The target was a phosphohydrolase from Chloroflexota.

Target sequence: MTTVERMGMSCAPDFEGAKQYAFDRLERELDEKLTYHSIAHTRDDVLPAVERLAHHVGITGERLLLLKTAAVFHDLGFVENTEGHDHESRSARIVREVLPNFGYTTEQINTICRLIMATKVPQQPEDLLESLLVDADLDSLGRSDYFTVSGNLRRELSNFGIVHSDLEWYQWQLEFLSMHDYFSEAARELRDHGKQHNINIVSKILAQLSST

Starting nanobody, numbered sequentially along the chain: QVQLQESGGGLVQAGGSLRLSCAASGGRSRLILMGWFRQAPGKEREFVAASEFVTGAKYYADSVRGRFTISRDNAKNTVYLEMNSLKPEDTAVYYCAATNSRFFSRDDPEFYNFWGQGTQVTVSS

Here is the predicted structure of the unmutated complex.
């Protein structure tokens, strides 16, 4: 039995209500040690990136609704525990439990869960919507604030006892950046040049670290 | 679907050497990290060594540093573990493991996405 009772319109899910539910949980229930998997990641990074990518390719209507809902809920599994392993499955379970109360149909919920599961690494998106969400989840790799965002991840790992030397950290960052490819044409057009710039900077950092 | 296939295990006398190999096939072949864990009877699976694809960075558990050498043939999607100066304590099932995860702890088996079936290494005294 859910804690939310509502009167909804039968032909349109209540996205704003669902979003407010998810943001309230992320704000109240996330462990403060989660400096990367925070409400800011969902609210200020992934959701805007999904909207930007969808606009770039002309996705509107129900497909946009489902994509935004998936973005809002994709990391909600972290409220149950701080383990990154399988948080996508926990997020999908919360979606199935909660979204009926906001007027989503079973078919819509199945799509949202499929989109969320596509964010699990290794990313293997199978259609355009999956590609847009997985690209949005890693939008920061191609942005000028990459080092701030990746620094939040480094701090989060450290908060849970996973500590890297500078050499180890930047070796891993270069590895990940170099093997990552954006899947959608929109993300490649918007972010490939910025990602290459970040690769170049990390490479210079590594060269300096290896010479000392 | 990525599949990992180990080979090269066996019986060897203390002080001897073995070479393990692990070939990756299927799915996407671009694995960020490939390496080895081992599990002795009644023990938890423990990290042995790993190698990154792009940077070539290599990581070793303290218990094997200086005796084991990891190498990687990217053209064959294969990782090798040269094990020298083997001790009875090295007796275990050796598992190939790989990952593409950004949120990775090198020493924690929970963060590896792909695993082989294991190959037995037995070091007799």
């Amino acid at each position: 039995m859910t804690t939310v009772e509502r009167m909804g319109m039968s032909c349109a899910p209540d996205f704003e209500g669902a979003k407010q539910y998810a943001f309230d949980r992320l704000e109240r229930e996330l462990d403060e040690k989660l400096t990367y998997h925070s409400i800011a990641h969902t609210r200020d990074d992934v959701l805007p990136a999904v909207e930007r990518l969808a606009h770039h390719v002309g996705i509107t209507g129900e497909r946009l609704l489902l994509l935004k809902t998936a973005a809002v809920f994709h990391d909600l599994g972290f409220v149950e525990n701080t383990e990154g392993h399988d948080h996508e499955s926990r997020s999908a379970r919360i979606v199935r439990e909660v979204l009926p109360n906001f007027g989503y149909t079973t078919e819509q919920i199945n799509t949202i869960c499929r989109l969320i599961m596509a964010t699990k690494v290794p990313q293997q998106p199978e259609d355009l919507l999956e590609s847009l969400l997985v690209d949005a989840d890693l939008d920061s790799l191609g942005r000028s604030d990459y080092f701030t965002v990746s620094g939040n991840l480094r701090r989060e790992l450290s908060n849970f006892g996973i500590v890297h030397s500078d050499l180890e950290w930047y070796q891993w960052q270069l590895e990940f950046l170099s093997m990552h490819d954006y899947f959608s044409e929109a993300a490649r057009e918007l972010r490939d040049h910025g990602k290459q710039h970040n690769i170049n900077i990390v490479s210079k950092i590594l060269a300096q670290l290896s010479s000392t | 679907q990525v599949q990992l296939q180990e080979s090269g295990g066996g019986l060897v006398q203390a002080g001897g050497s073995l070479r393990l190999s692990c070939a990756a096939s299927g799915g996407r072949s671009r694995l960020i990290l490939m390496g080895w864990f081992r599990q002795a009877p009644g023990k938890e699976r423990e990290f042995v060594a790993a190698s990154e694809f792009v940077t070539g960075a290599k990581y070793y558990a303290d218990s094997v540093r200086g005796r084991f050498t990891i190498s990687r043939d990217n053209a064959k999607n294969t990782v090798y573990l040269e094990m020298n100066s083997l001790k009875p304590e090295d007796t275990a099932v050796y598992y190939c493991a790989a990952t593409n995860s950004r949120f990775f702890s090198r020493d924690d088996p929970e963060f590896y996405n792909f695993w082989g079936q294991g190959t037995q290494v037995t070091v007799s005294s």

All structures and binding effects here came from computation, not measurement.

Once the nanobody carried F104->G, it was predicted to bind the target far more loosely. F104, in CDR3, had rested against the target's helical residue W172. Glycine left no side chain to cover that ring, and the variant could not be placed reliably on the target, suggesting that the aromatic contact mattered. The starting design remained the parent sequence.

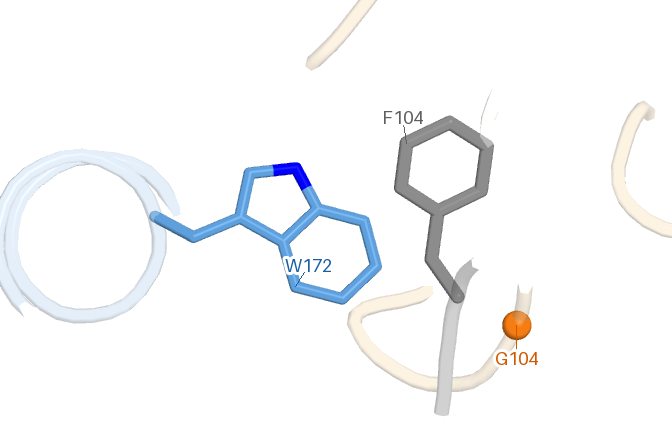
F104->G beside target W172, with the old side chain in gray, the new residue in orange and the target in blue. Here and below, any dashes link polar atoms that lie close in one sampled model; only those that persist from model to model count as bonds in the text.

In the R102->W + D108->Y variant, predicted recognition of the target was far poorer than in the parent sequence. In CDR3, R102 had lain against target L153 and F176 and made a backbone hydrogen bond with W172, while D108 had no lasting partner. With no dependable model of the new complex, the loss could not be traced to either edit. Both were discarded.

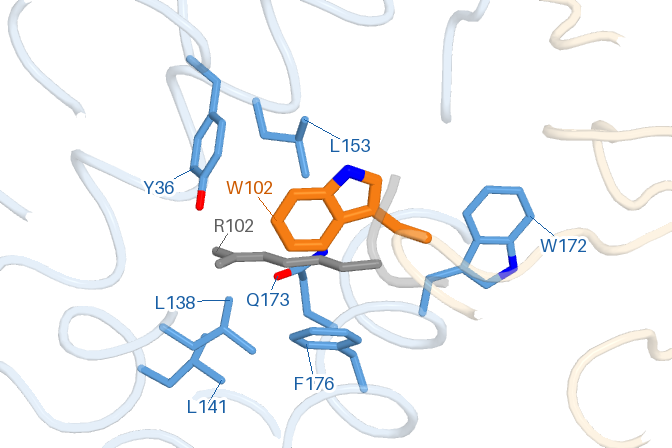
R102->W among target Y36, L138, L141, L153, W172, Q173 and F176.

Binding after F103->M was computed to be greatly reduced, and the edit was dropped. This CDR3 phenylalanine had touched target Y36, H37 and L153, whereas the methionine variant found no clear binding position. Methionine is also hydrophobic, so the site may have needed the flat, rigid shape of a ring.

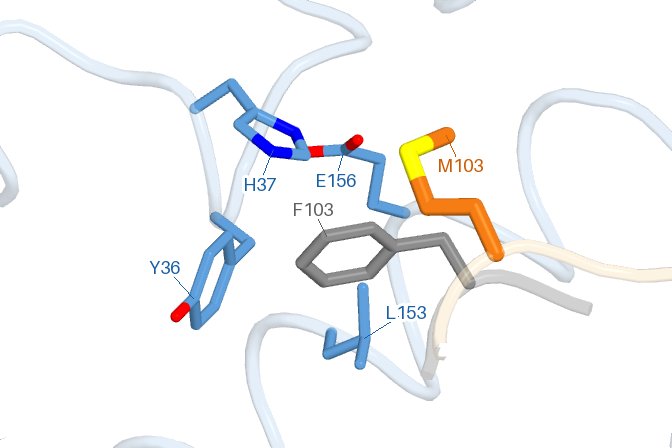
F103->M near target Y36, H37, L153 and E156.

With F103->A + F104->G in place, the nanobody was expected to bind far more loosely. The pair removed the rings that had met target Y36, H37, L153 and W172, and no convincing complex emerged. This agreed with the single edits at both positions, and the parent sequence stayed.

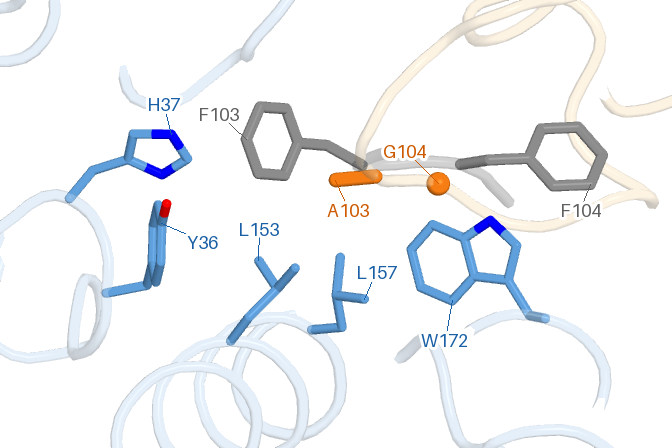
F103->A + F104->G with target Y36, H37, L153, L157 and W172.

In the F53->H variant, modelled recognition was greatly improved. Histidine, in CDR2, kept both of phenylalanine's interactions, a backbone hydrogen bond with target E175 and contact with M179, so its own contacts did not explain the gain. Elsewhere, binder T55 gained packing and a hydrogen bond with target E175, and binder S101 a backbone hydrogen bond with target W172. These may have outweighed lost CDR3 contacts with target L153, I162 and E168. The variant became the parent sequence.

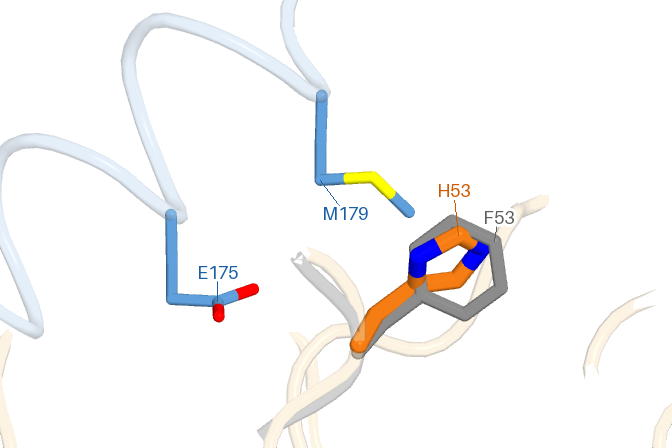
F53->H beside target E175 and M179.

Once E52->D + E110->D was introduced, the nanobody was predicted to bind far more loosely. E52, in CDR2, had pressed against target W172 and the like-charged E175, while E110, in CDR3, only grazed target H85. Aspartate keeps the negative charge on a shorter side chain, so position 52 may have lost packing without escaping repulsion. No reliable complex was available to check this or separate the edits, and neither was kept.

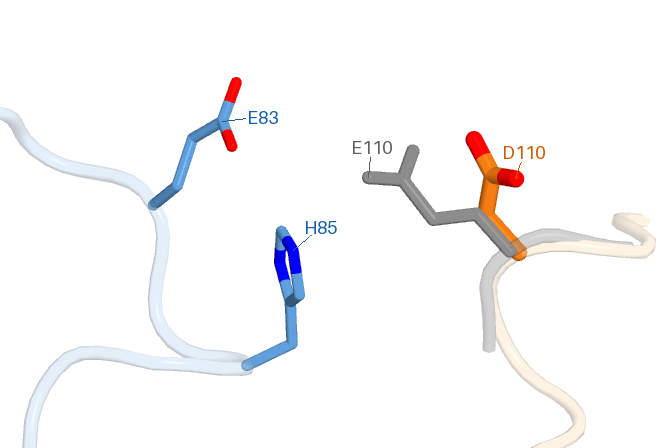
E110->D near target E83 and H85, with the variant overlaid on the earlier design's pose.

In the A57->T + T99->I variant, predicted recognition was about equal to that of the parent sequence. T57, in CDR2, turned a glancing contact with target Q171 into packing and a hydrogen bond, but binder Y59 lost its own bond to that residue. I99, in CDR3, met target W172 as threonine had. Added contacts with target F183, L153 and E168 brought no clear benefit, and the pair was set aside.

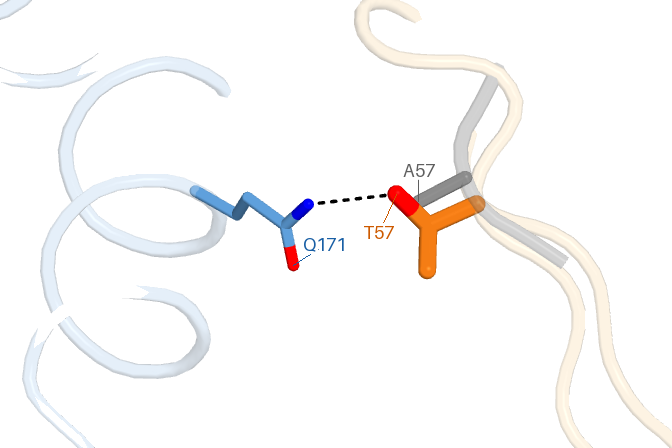
A57->T beside target Q171.

Binding after R30->K + F111->G was computed to be reduced. In CDR1, lysine preserved arginine's contact with target M179 but lost its salt bridge with D181. In CDR3, glycine gave up the ring that had leaned on target I162. Either loss could have been responsible, as could the disappearance of binder S101's backbone hydrogen bond with target W172. The parent sequence stayed.

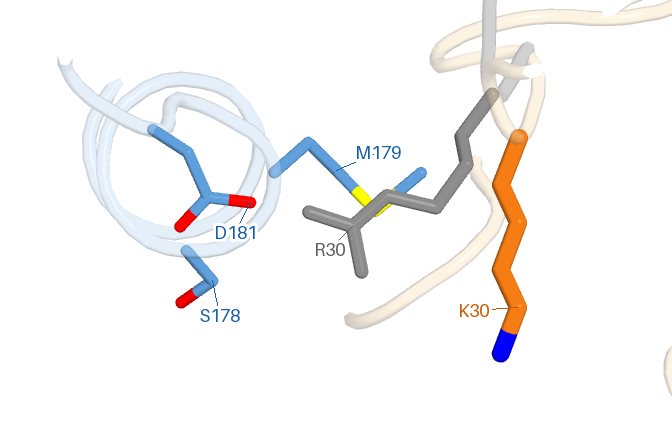
R30->K near target S178, M179 and D181.

With E52->L + D108->Y in place, the nanobody was predicted to bind more tightly. Leucine kept the contacts with target W172 and E175, added Q171, and removed a negative charge beside E175. Y108 reached target I162, where aspartate had made no stable contact, and binder R106 regained a salt bridge with target E168. Relief of repulsion and added hydrophobic packing were both plausible causes. Both edits entered the parent sequence.

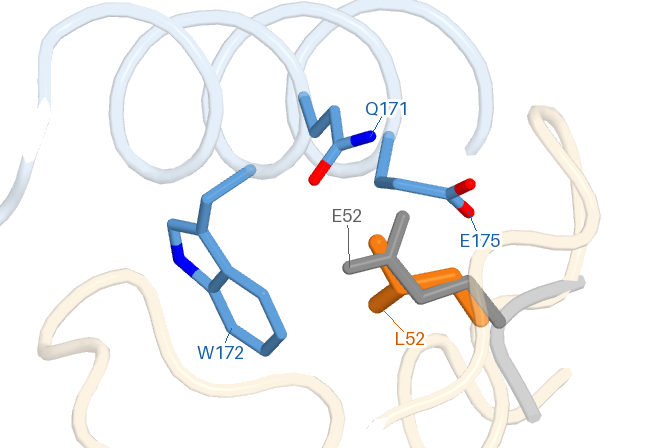
E52->L with target Q171, W172 and E175.

In the I32->L + F103->W variant, modelled recognition roughly matched that of the parent sequence. L32, in CDR1, held on to target W172, F176 and M179 but lost E175. The larger ring at binder position 103 traded target H37 and L153 for E156, L157 and F160. One set of contacts seemed to substitute for another, and the edits were not carried forward.

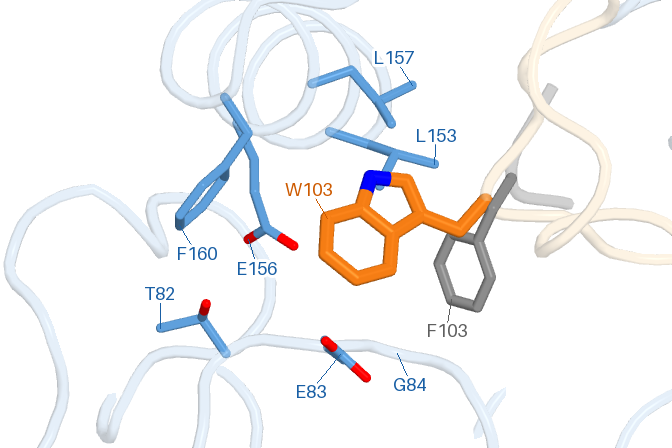
F103->W among target T82, E83, G84, L153, E156, L157 and F160.

Binding after R30->K alone was predicted to be essentially unchanged, and arginine was retained. Both long, positive side chains lay against target M179. This pointed toward F111->G as the cause of the earlier paired loss, though only tentatively, since R30 no longer had a salt bridge with target D181 to lose.

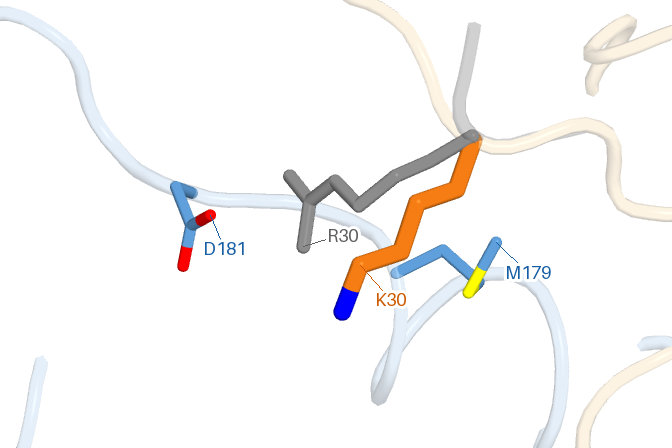
R30->K beside target M179 and D181.

Once F104->G was made in this parent sequence, the nanobody was expected to bind more loosely. Glycine kept a backbone hydrogen bond with target H164 but lost the ring's packing against H164 and W172. Here a bound structure was still obtained, yet the backbone bond apparently could not stand in for the side chain. F104 stayed.

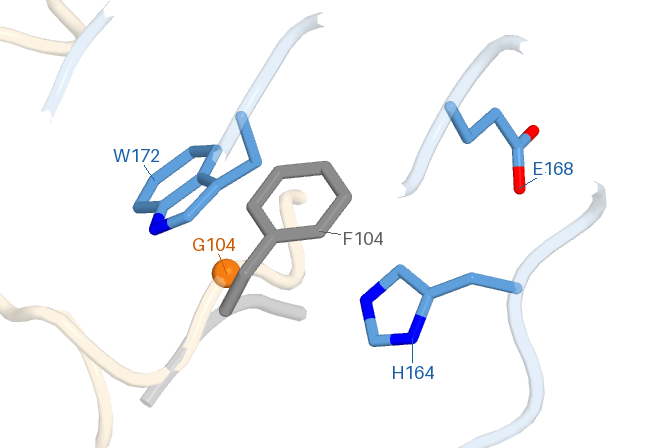
F104->G near target H164, E168 and W172.

In the R30->V + N100->R variant, predicted recognition was poorer than in the parent sequence. Valine still touched target M179. In CDR3, R100 settled against target P122, where asparagine had only brushed V121 and F176. These contacts offered no clear explanation for the decline, and both edits were dropped.

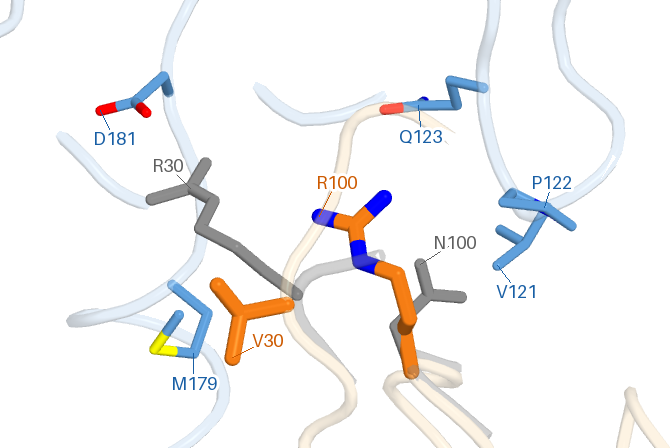
R30->V + N100->R with target V121, P122, Q123, M179 and D181.

Binding after L52->F + F104->Y was computed to be reduced. F52 kept target W172 and E175 but lost Q171, while Y104 reproduced phenylalanine's interactions with target H164 and W172. A rigid ring may have fitted position 52 less well than leucine, or tyrosine's hydroxyl may have been costly to bury. Neither edit was kept.

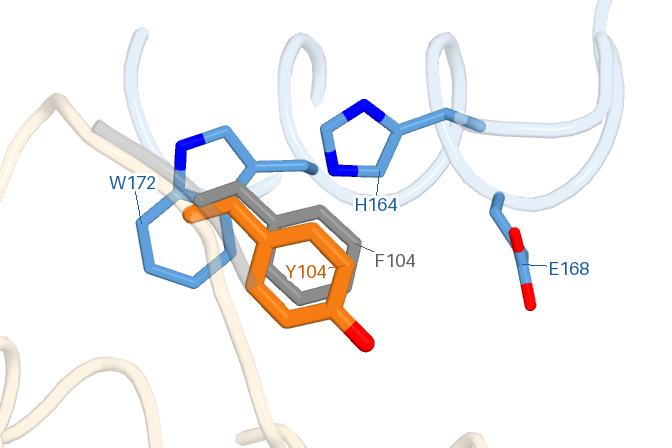
F104->Y near target H164, E168 and W172.

With I32->V + Y59->K in place, the nanobody was predicted to bind far more loosely. The shorter valine no longer reached target F176, and its binder neighbor L33 lost contact with target W172. In CDR2, lysine replaced tyrosine's hydrogen bond to target Q171 with a faint contact to E168. Thinner hydrophobic packing was a plausible cause, though the lysine could also have contributed. The variant was rejected.

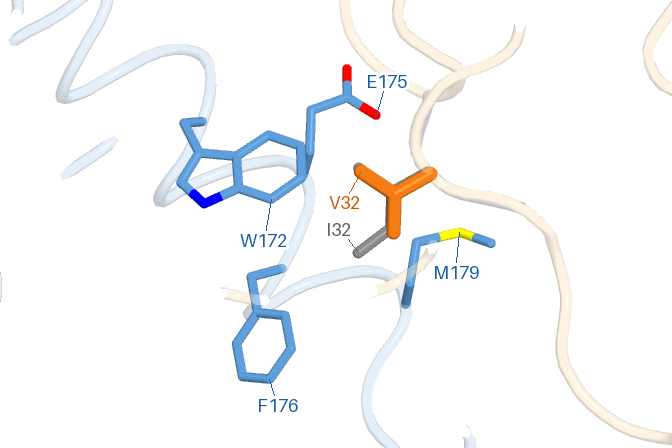
I32->V among target W172, E175, F176 and M179.

In the G27->V + T99->A variant, modelled recognition fell below that of the parent sequence. Position 27, in CDR1, had no persistent target partner before or after, and alanine removed only threonine's light touch on target W172. So small a change in contacts explained little, although replacing a flexible glycine might have altered the loop's shape. The parent sequence stayed.

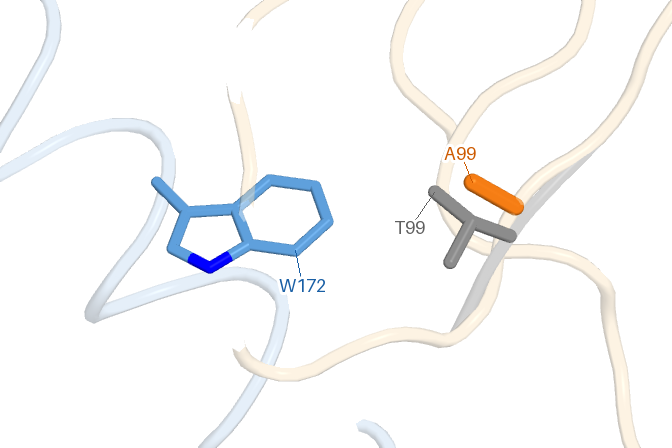
T99->A beside target W172.

Binding after Y59->L + R102->W was predicted to be improved. Tryptophan kept arginine's packing with target Y36, L153 and F176 and extended it to L138, L141, Y146 and S150. It also exchanged hydrogen bonds with target Y36 and W172 for one with Q173. L59 lost tyrosine's bond to target Q171, and binder R106 its salt bridge with target E168. Filling a largely hydrophobic pocket was the likeliest benefit, although neither edit was tested alone. Both were kept. R102->W and D108->Y had fared badly together in the starting design, so their effect apparently depended on the surrounding sequence.

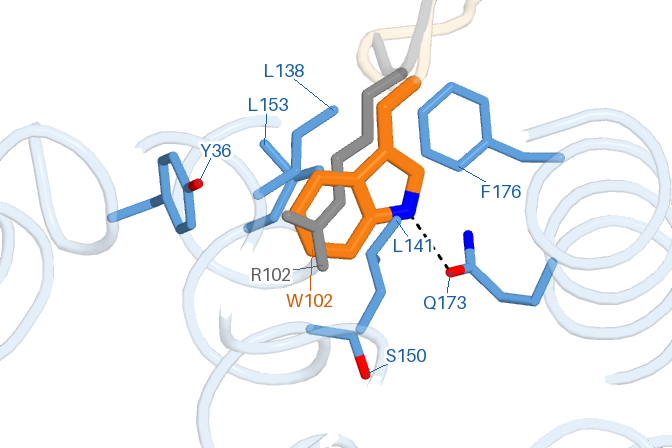
R102->W among target Y36, L138, L141, S150, L153, Q173 and F176.

Once L31->P was introduced, the nanobody was expected to bind about as before. Leucine and proline alike only skimmed target M179 from CDR1, and binder R30 lost its contact with that residue at no evident cost. This edge of the interface seemed tolerant, but the edit offered no gain and was left out.

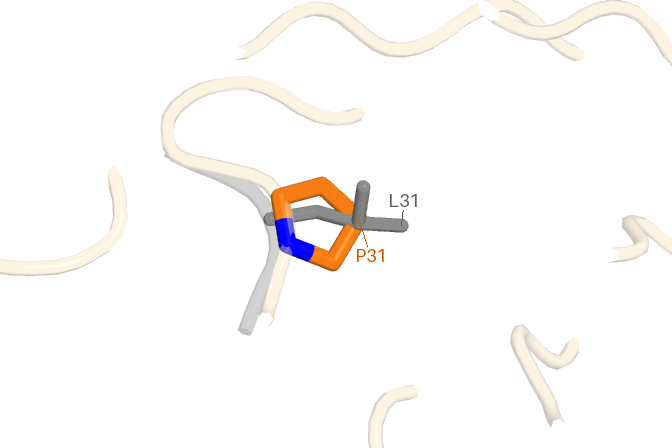
L31->P, with no target residue close enough to be drawn.

The best design overall carried E52->L + F53->H + Y59->L + R102->W + D108->Y and was predicted to bind far better than the starting nanobody.

Final sequence: QVQLQESGGGLVQAGGSLRLSCAASGGRSRLILMGWFRQAPGKEREFVAASLHVTGAKLYADSVRGRFTISRDNAKNTVYLEMNSLKPEDTAVYYCAATNSWFFSRDYPEFYNFWGQGTQVTVSS

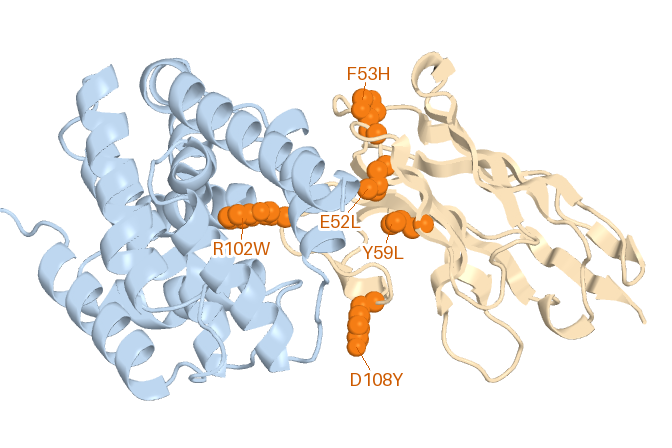
The whole final complex, with the target in pale blue, the binder in pale orange and the side chains that differ from the start as orange spheres.

The predictions favored a binder that covered the target's helical stretch from Q171 to M179 with hydrophobic side chains. Binder I32, L33, L52 and V54 supplied that surface, while H53, V54 and T55 formed hydrogen bonds with target E175. Histidine at binder position 53 was the only improvement isolated by a single edit, and the best designs had uncharged, medium-sized leucine at 52. In CDR3, the predictions favored aromatic rings: W102 in the pocket lined by target L138, L141, Y146 and F176, F103 against target Y36, H37 and L153, F104 on target W172, and Y108 and F111 around target I162.

They disfavored removing the ring at binder position 103 or 104. Paired edits also argued, less directly, against an acidic residue or phenylalanine at 52, a shorter side chain at 32 and glycine at 111. Lysine at 30 and proline at 31 were tolerated but added nothing to predicted binding.